Mutations in an antibody Fv against a Dabb family protein

The target is a Dabb family protein from Oscillospiraceae: MIRHIVFWNLKEEAEGKTKEQNAAVIREGLEALVGKVDGLLMAEVRRNFNPGGMDLCLVSEFESKEALNAYQTNPLHVKVKEFVHKVVTDRAVTDCEL

The starting antibody Fv is: VH: QVQLQQPGAELVMPGASVKLSCKASGYKVTSGFTHWVKQRPGEGLEWIGEILPLLDYTNDNQKFKGKATLTVDKSSSTAYMQLSSLTSEDSAVYYCARESPTKTPEDFKMYWGQGTSVTVSS VL: DIQMTQSPSSLSASLGGKVTITCKASQDIGKSVAWYQHKPGKGPRLLIHYASYLQPGIPSRFSGSGSGRDYSFSISNLEPVDIATYYCLQSRDTYTFGAGTKLELK

In silico complex, binder last:
Amino acid sequence: MIRHIVFWNLKEEAEGKTKEQNAAVIREGLEALVGKVDGLLMAEVRRNFNPGGMDLCLVSEFESKEALNAYQTNPLHVKVKEFVHKVVTDRAVTDCEL
Amino acid sequence: QVQLQQPGAELVMPGASVKLSCKASGYKVTSGFTHWVKQRPGEGLEWIGEILPLLDYTNDNQKFKGKATLTVDKSSSTAYMQLSSLTSEDSAVYYCARESPTKTPEDFKMYWGQGTSVTVSS
Amino acid sequence: DIQMTQSPSSLSASLGGKVTITCKASQDIGKSVAWYQHKPGKGPRLLIHYASYLQPGIPSRFSGSGSGRDYSFSISNLEPVDIATYYCLQSRDTYTFGAGTKLELK
Repeated sequence: MIRHIVFWNLKEEAEGKTKEQNAAVIREGLEALVGKVDGLLMAEVRRNFNPGGMDLCLVSEFESKEALNAYQTNPLHVKVKEFVHKVVTDRAVTDCEL
Repeated sequence: QVQLQQPGAELVMPGASVKLSCKASGYKVTSGFTHWVKQRPGEGLEWIGEILPLLDYTNDNQKFKGKATLTVDKSSSTAYMQLSSLTSEDSAVYYCARESPTKTPEDFKMYWGQGTSVTVSS
Repeated sequence: DIQMTQSPSSLSASLGGKVTITCKASQDIGKSVAWYQHKPGKGPRLLIHYASYLQPGIPSRFSGSGSGRDYSFSISNLEPVDIATYYCLQSRDTYTFGAGTKLELK
């Protein structure tokens, strides 16, 4: 089982929306993939409440490394990545085995 | 709580188009998948396609390419399916359905409309 | 496209009895199968998803199982309310319904 953790910083405004509105689009888009993307076991997106960290955090789990790899090209996930690229400034990722 | 409202019946002419509505209440229409399903008299259920407006995503059964077009109007919380170039083959009951977002696959939920009966008169 | 071969096409069973309906997928679908009940004049009703997860409010006399390509759905202690047509649905790659099983009571 694989834990996939991603952090983002968001633009203050992008796509005609505020940071908070764009964070909600990312959350809704990623959480909508649960039950639709094979091997995606959970996805949870939350805002950072501290001023000293990155703006947004995804915690997700995959049943295998193969499932995580297939996720990279999944059409639904690609649509979410297209939006993310328009609204983020920074990204950090950690993949770990459970 | 979650409801999908569909008109009961539509009577239409051959060669025309019809736009079937599926009004959502109790849920945000843009952030969930809406599905459309066809059933001809005496036949089984047939999936037409799905739409997720948040991501500008549609996935259509190849059989219905050029026949069915899926859209959503955010301001009225209504999903639509347009059927074009109607023939007697299109006379059927059409259901809409909506997936509820979940944290895990085992919590999956699906809500269904009561269906719209489309009759293509000769 | 993934095909779903549903058997039998119709069933006649006694009140209080048990029936089993099967679906075979044309390829491994990883338990991405749901079971629906459909009555005339009503929308389909989801009973079971992910092969075996019973929906809230559905009686425990409904059950599902299977893996790979082979899936089963059973109703025990049949009641008059169970008269309906039942469908499997694969969701692994697009969506495909089985042909349906019409259930009648003797």

The site has a helical face, running from Val25 to Ala32 and from Pro75 to Phe83, and an adjoining loop that carries Val34, Gly35, Lys36 and Asp38 and leads into a strand at Leu41. Target residues have no prefix, while antibody residues take H: or L: for the heavy or light chain and are numbered sequentially along each. Every structure and every effect on binding described here is a computed prediction, not a measurement.

In the starting design, H:Leu54, H:Leu55 and H:Tyr57 of CDR-H2 lie against the helices. Target Lys36 is surrounded by H:Phe33, H:Glu50, H:Glu99 and L:Tyr95, and H:Pro105 rests on Val34 and Leu41. Salt bridges also join H:Lys28 to Glu28, H:Lys103 to Glu44 and L:Arg92 to Asp38.

Trial 1 makes H:Y57V in CDR-H2, and the design ranks worse. The tyrosine lies against Leu76 and Lys79, whereas the valine variant cannot be placed reliably on the target. A short, branched side chain probably cannot cover the same stretch of helix.

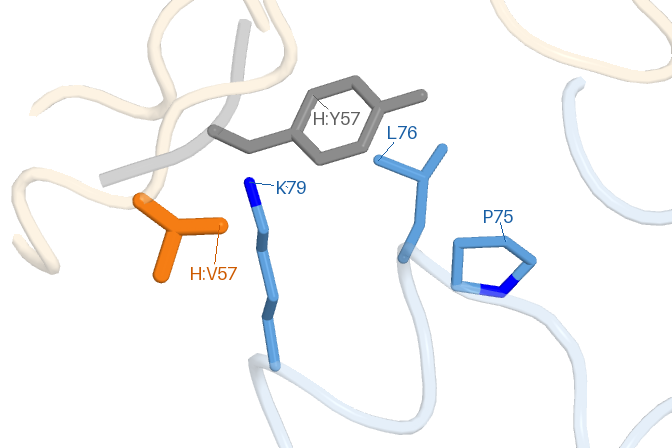
H:Y57V beside target Pro75, Leu76 and Lys79, with the old side chain in gray, the new one in orange and target residues in blue. Throughout, dashed lines are the polar contacts of just the one model drawn; the description keeps to bonds found in a majority of the models.

Trial 2, L:R92K in CDR-L3, ranks about the same as the start. Arginine both presses against Asp38 and forms a salt bridge with it, while lysine keeps only the bridge. This suggests that the positive charge matters more than the shape carrying it. The arginine stays.

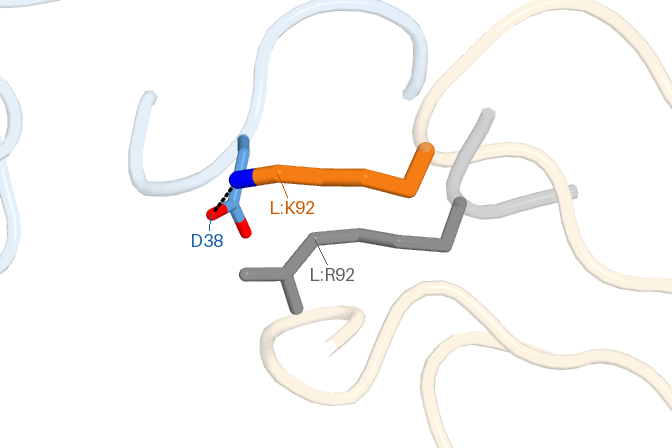
L:R92K beside target Asp38.

Trial 3 introduces H:E99G in CDR-H3 and ranks worse. The glutamate lies along Lys36 and pairs with its charge. Glycine can do neither and may also loosen the loop, though the variant gives no dependable model in which to check this.

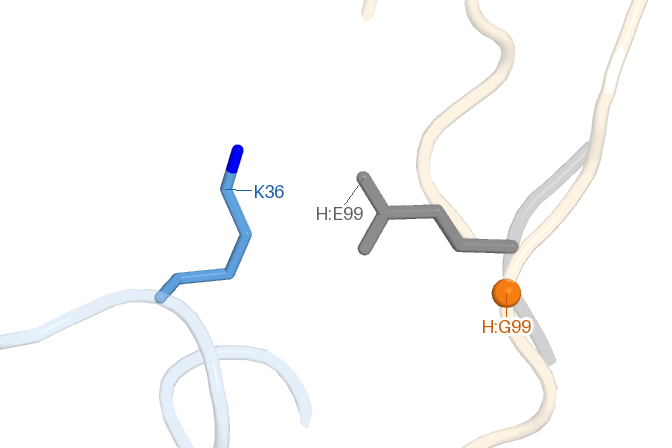
H:E99G with target Lys36.

Trial 4 combines H:E50Y and H:Y57R in CDR-H2, and the pair ranks far worse. It removes a salt bridge to Lys36 along with the ring that covers Leu76 and Lys79, and the placement of the antibody becomes uncertain. A bulky tyrosine may crowd Lys36, and arginine may repel Lys79, but the two effects cannot be separated.

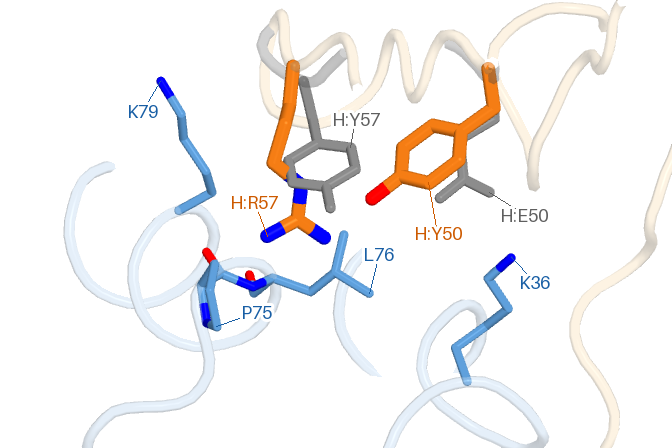
H:E50Y and H:Y57R laid onto the earlier design's pose, with target Lys36, Pro75, Leu76 and Lys79.

Trial 5 combines H:E106R in CDR-H3 with L:S32K in CDR-L1, and the design ranks far better. L:Ser32 has no lasting contact with the target, but the lysine reaches Asp38. Neither residue at H:106 holds a contact, and the bridge from H:Lys103 to Glu44 is lost. Both mutations make the antibody more positive, which may suit the acidic residues in and around the loop. The new contact points toward L:Lys32, but neither mutation is tested alone, and both are carried forward in the best design so far.

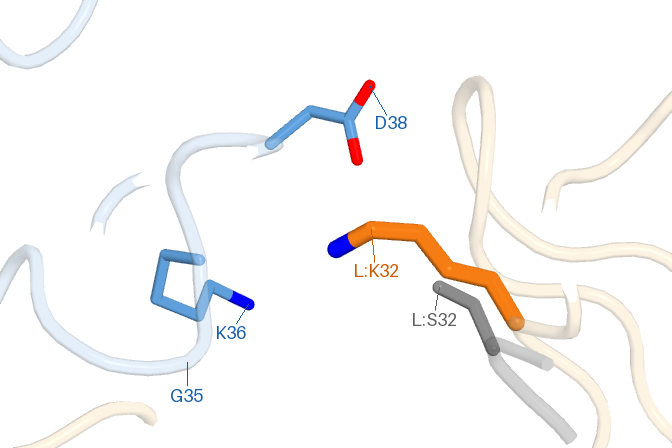
L:S32K beside target Gly35, Lys36 and Asp38.

Trial 6 makes H:L52F in CDR-H2, which ranks better. The leucine only grazes Ala32 and Leu76, while phenylalanine settles onto Ala32. An alanine leaves room on the surface of a helix, and the larger ring plausibly fills it. The mutation is kept.

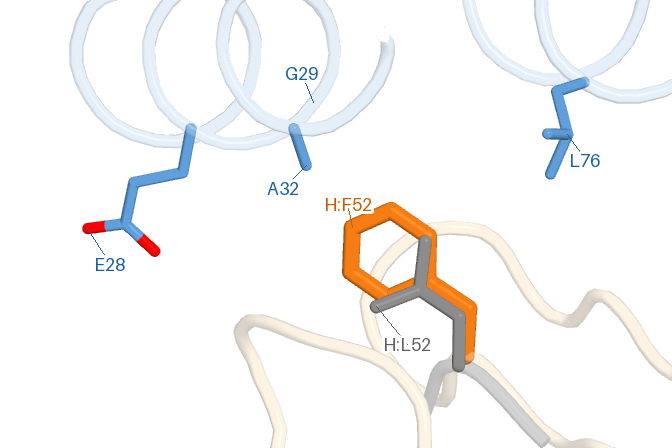
H:L52F among target Glu28, Gly29, Ala32 and Leu76.

In trial 7, H:S31T in CDR-H1 together with H:Y57K ranks far worse than the best design so far. The serine donates a hydrogen bond to Glu28, whereas threonine makes no consistent contact. H:Lys57 still touches Lys79 but gives up Leu76, and the backbone of H:Asp56 loses its hydrogen bond to Lys79. Trading a ring for a positive charge beside a lysine looks unfavorable, although either mutation could account for the drop.

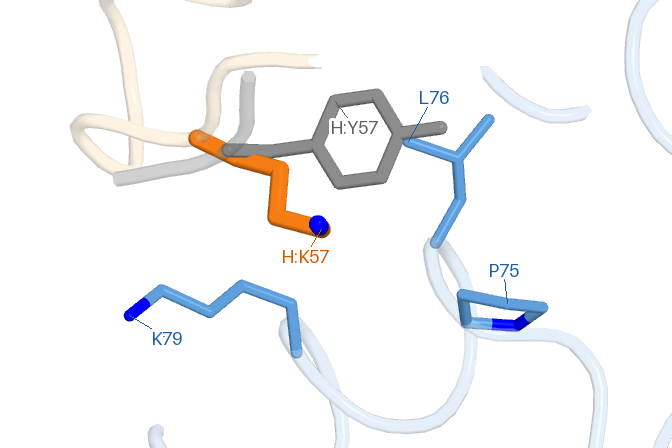
H:Y57K with target Pro75, Leu76 and Lys79.

Trial 8, L:V33L in CDR-L1, leaves the ranking essentially unchanged. Neither side chain engages the target in a sustained way, so this conservative swap presumably goes unfelt at the interface. The valine is retained.

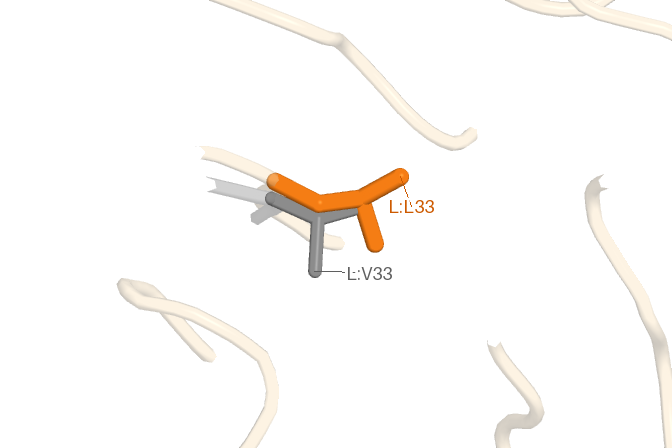
L:V33L, with no target residue near enough to be drawn.

Trial 9 pairs H:F33Q in CDR-H1 with L:R92H and ranks far worse. The phenylalanine spans Lys36 and Leu76. Glutamine stays against Lys36 and hydrogen bonds to it but no longer reaches Leu76, and histidine drops the arginine's salt bridge to Asp38. Nearby, H:Glu50 loses its bridge to Lys36, H:Phe52 leaves Ala32 and H:Leu54 leaves Val25. New contacts from H:Leu55 to Leu76 and from the H:Ser100 backbone to Lys36 evidently do not compensate. The cause may be the lost ring, the mostly neutral histidine or both.

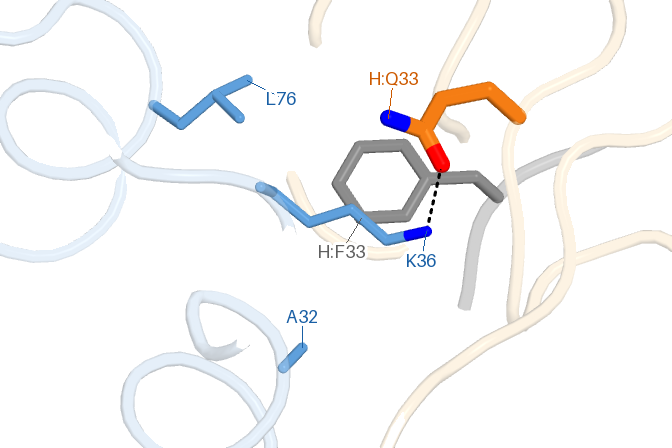
H:F33Q beside target Ala32, Lys36 and Leu76.

With L:Y95S in CDR-L3, trial 10 ranks worse. The tyrosine hydrogen bonds to Lys36, while serine has no stable contact, probably because its hydroxyl sits too close to the backbone to reach. L:Lys32 gains a hydrogen bond to the Lys36 backbone, and H:Leu55 slips off Lys79.

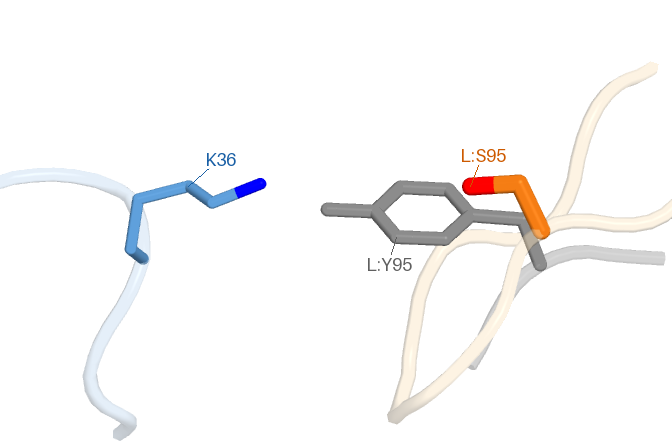
L:Y95S with target Lys36.

Trial 11 makes H:Y57L and L:K32A, and the result ranks far worse. Beforehand, the tyrosine covers Leu76 and Lys79, while L:Lys32 now only brushes Gly35, Lys36 and Asp38. The variant has no trustworthy placement, so the contacts cannot say how much is due to the missing ring and how much to the missing charge.

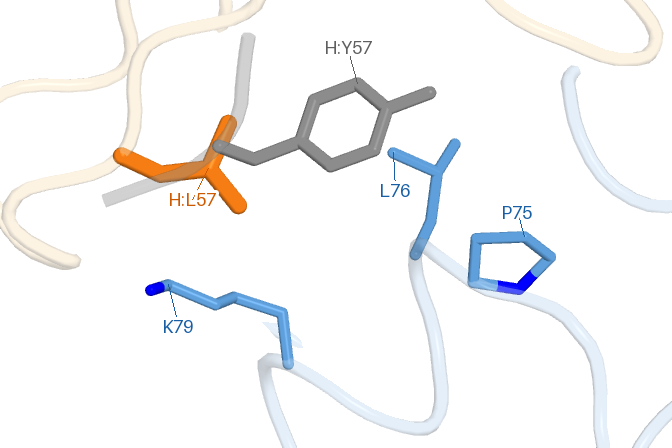
H:Y57L beside target Pro75, Leu76 and Lys79.

Trial 12, H:L55V in CDR-H2, ranks better. Leucine touches Gly29, Lys79 and Val80, and valine keeps Lys79 and Val80 while H:Phe52 spreads onto Gly29 and Leu76. The smaller side chain seems to let the neighboring ring seat more fully between the helices. At the target loop, L:Lys32 gains a hydrogen bond to the Gly35 backbone, and H:Pro105 loses Val34 and Gly35. This becomes the best design so far.

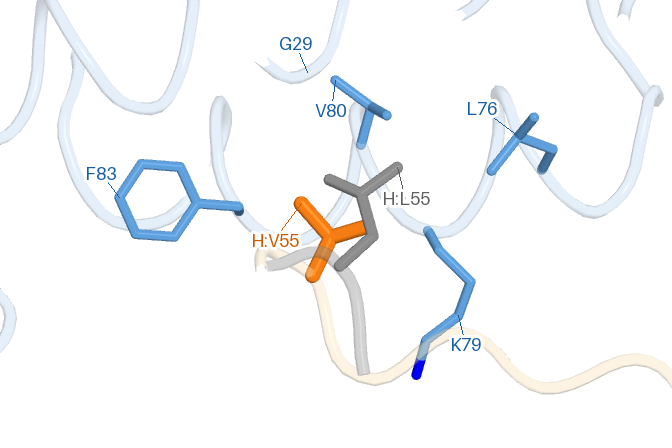
H:L55V among target Gly29, Leu76, Lys79, Val80 and Phe83.

Trial 13 changes CDR-H3 with H:T102Y and H:P105T, and it ranks far worse. H:Thr102 is only in glancing contact with Glu31 and Val34, whereas tyrosine lies on Val34 and Gly35 and hydrogen bonds to the Gly35 backbone. L:Arg92 also draws against Asp38. Threonine at H:105, however, loses the proline's hold on Leu41. Proline may be needed for that nonpolar contact or to stiffen the loop, though the tyrosine could carry a cost of its own despite its added contacts.

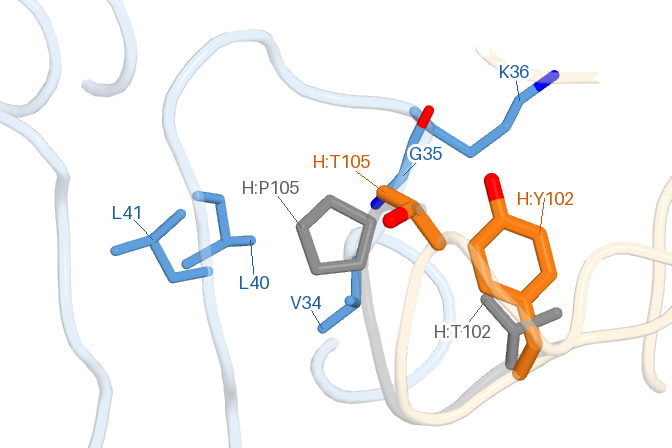
H:T102Y and H:P105T with target Val34, Gly35, Lys36, Leu40 and Leu41.

Trial 14 makes H:Y57L alone, which ranks far worse. The tyrosine now covers Pro75, Leu76 and Lys79, and leucine keeps Leu76 and Lys79 but misses Pro75. H:Phe52 also loses Leu76, the hydrogen bond from L:Lys32 moves from the backbone of Gly35 to that of Lys36, and H:Pro105 regains Val34 and Gly35. Taken with the valine in trial 1, this suggests that hydrophobicity is not enough here, and that the helix favors the reach and flat face of tyrosine.

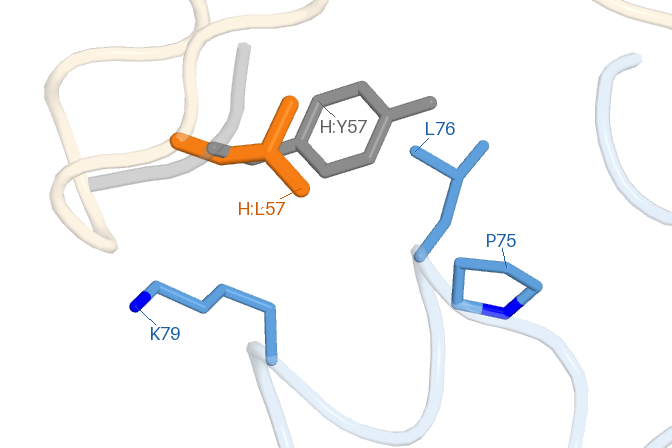
H:Y57L with target Pro75, Leu76 and Lys79.

In trial 15, H:L54M with H:E99Q ranks far worse. Methionine meets Val25 and Glu28 just as leucine does. Glutamine remains against Lys36, but a hydrogen bond replaces the salt bridge. Elsewhere, L:Arg92 closes on Asp38 and L:Lys32 loses its bond to Gly35. The missing negative charge is the likelier cause and would agree with trial 3, but a contribution from methionine cannot be excluded.

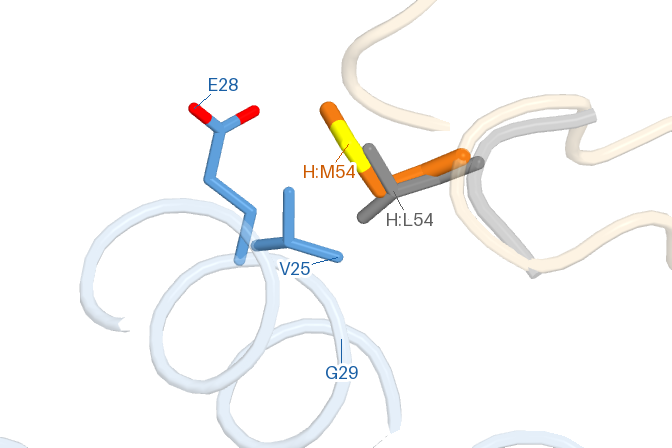
H:L54M beside target Val25, Glu28 and Gly29.

Trial 16 introduces H:V55I, and the design ranks worse. Isoleucine contacts Lys79 and Val80 as valine does, but H:Phe52 comes off Leu76 and L:Lys32 loses its bond to Gly35. The drop comes despite a new salt bridge from H:Asp56 to Lys79 and new contacts from H:Pro101 to Ala32 and H:Pro105 to Val34. Since leucine and isoleucine both rank below valine, size probably matters more than branching, with the extra carbon hindering the fit of H:Phe52.

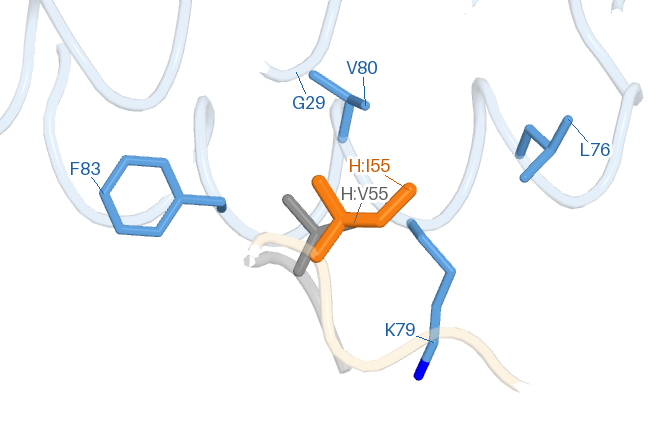
H:V55I among target Gly29, Leu76, Lys79, Val80 and Phe83.

The best design overall comes from trial 12 and carries H:L52F, H:L55V, H:E106R and L:S32K. It ranks far better than the start, and its interface is predicted with confidence.

Its sequence is: VH: QVQLQQPGAELVMPGASVKLSCKASGYKVTSGFTHWVKQRPGEGLEWIGEIFPLVDYTNDNQKFKGKATLTVDKSSSTAYMQLSSLTSEDSAVYYCARESPTKTPRDFKMYWGQGTSVTVSS VL: DIQMTQSPSSLSASLGGKVTITCKASQDIGKKVAWYQHKPGKGPRLLIHYASYLQPGIPSRFSGSGSGRDYSFSISNLEPVDIATYYCLQSRDTYTFGAGTKLELK

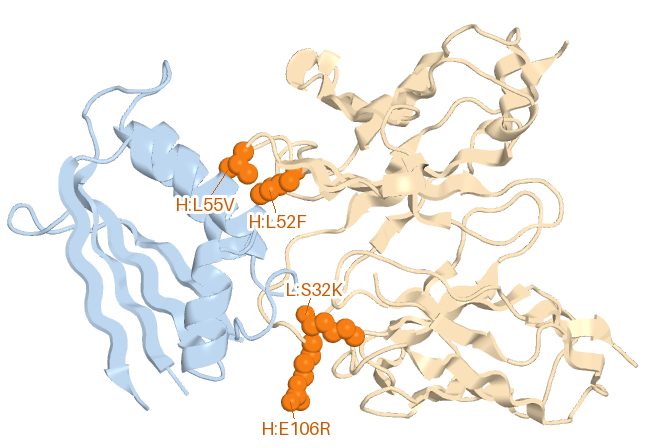
The whole final complex, with the target in pale blue, the antibody in pale orange and the side chains that differ from the start as orange spheres.

On the helical face, the predictions favor aromatic rings with a small hydrophobic neighbor. H:Tyr57 covers Pro75, Leu76 and Lys79, H:Phe52 lies over Gly29, Ala32 and Leu76, and H:Val55 fits against Lys79 and Val80. Single mutations support each of these choices. H:Leu54 on Val25 and Glu28, and the salt bridge from H:Lys28 to Glu28, complete this face, though neither is tested on its own.

At the loop, they favor enclosing Lys36 with the acidic H:Glu50 and H:Glu99, the hydroxyl of L:Tyr95 and the ring of H:Phe33. Asp38 is best met by a positive charge at L:92, where arginine and lysine serve about equally. L:Lys32 and H:Arg106 are favored as a pair, and H:Pro105 supplies the contact with Leu41. The evidence for H:Phe33, H:Glu50 and H:Pro105 likewise comes only from paired mutations.

The predictions argue against aliphatic side chains at H:57, and probably positive ones too, as well as enlarging H:Val55, shortening L:Tyr95 or removing an acid beside Lys36. New contacts elsewhere are a poor guide to predicted binding when they come at the expense of these positions.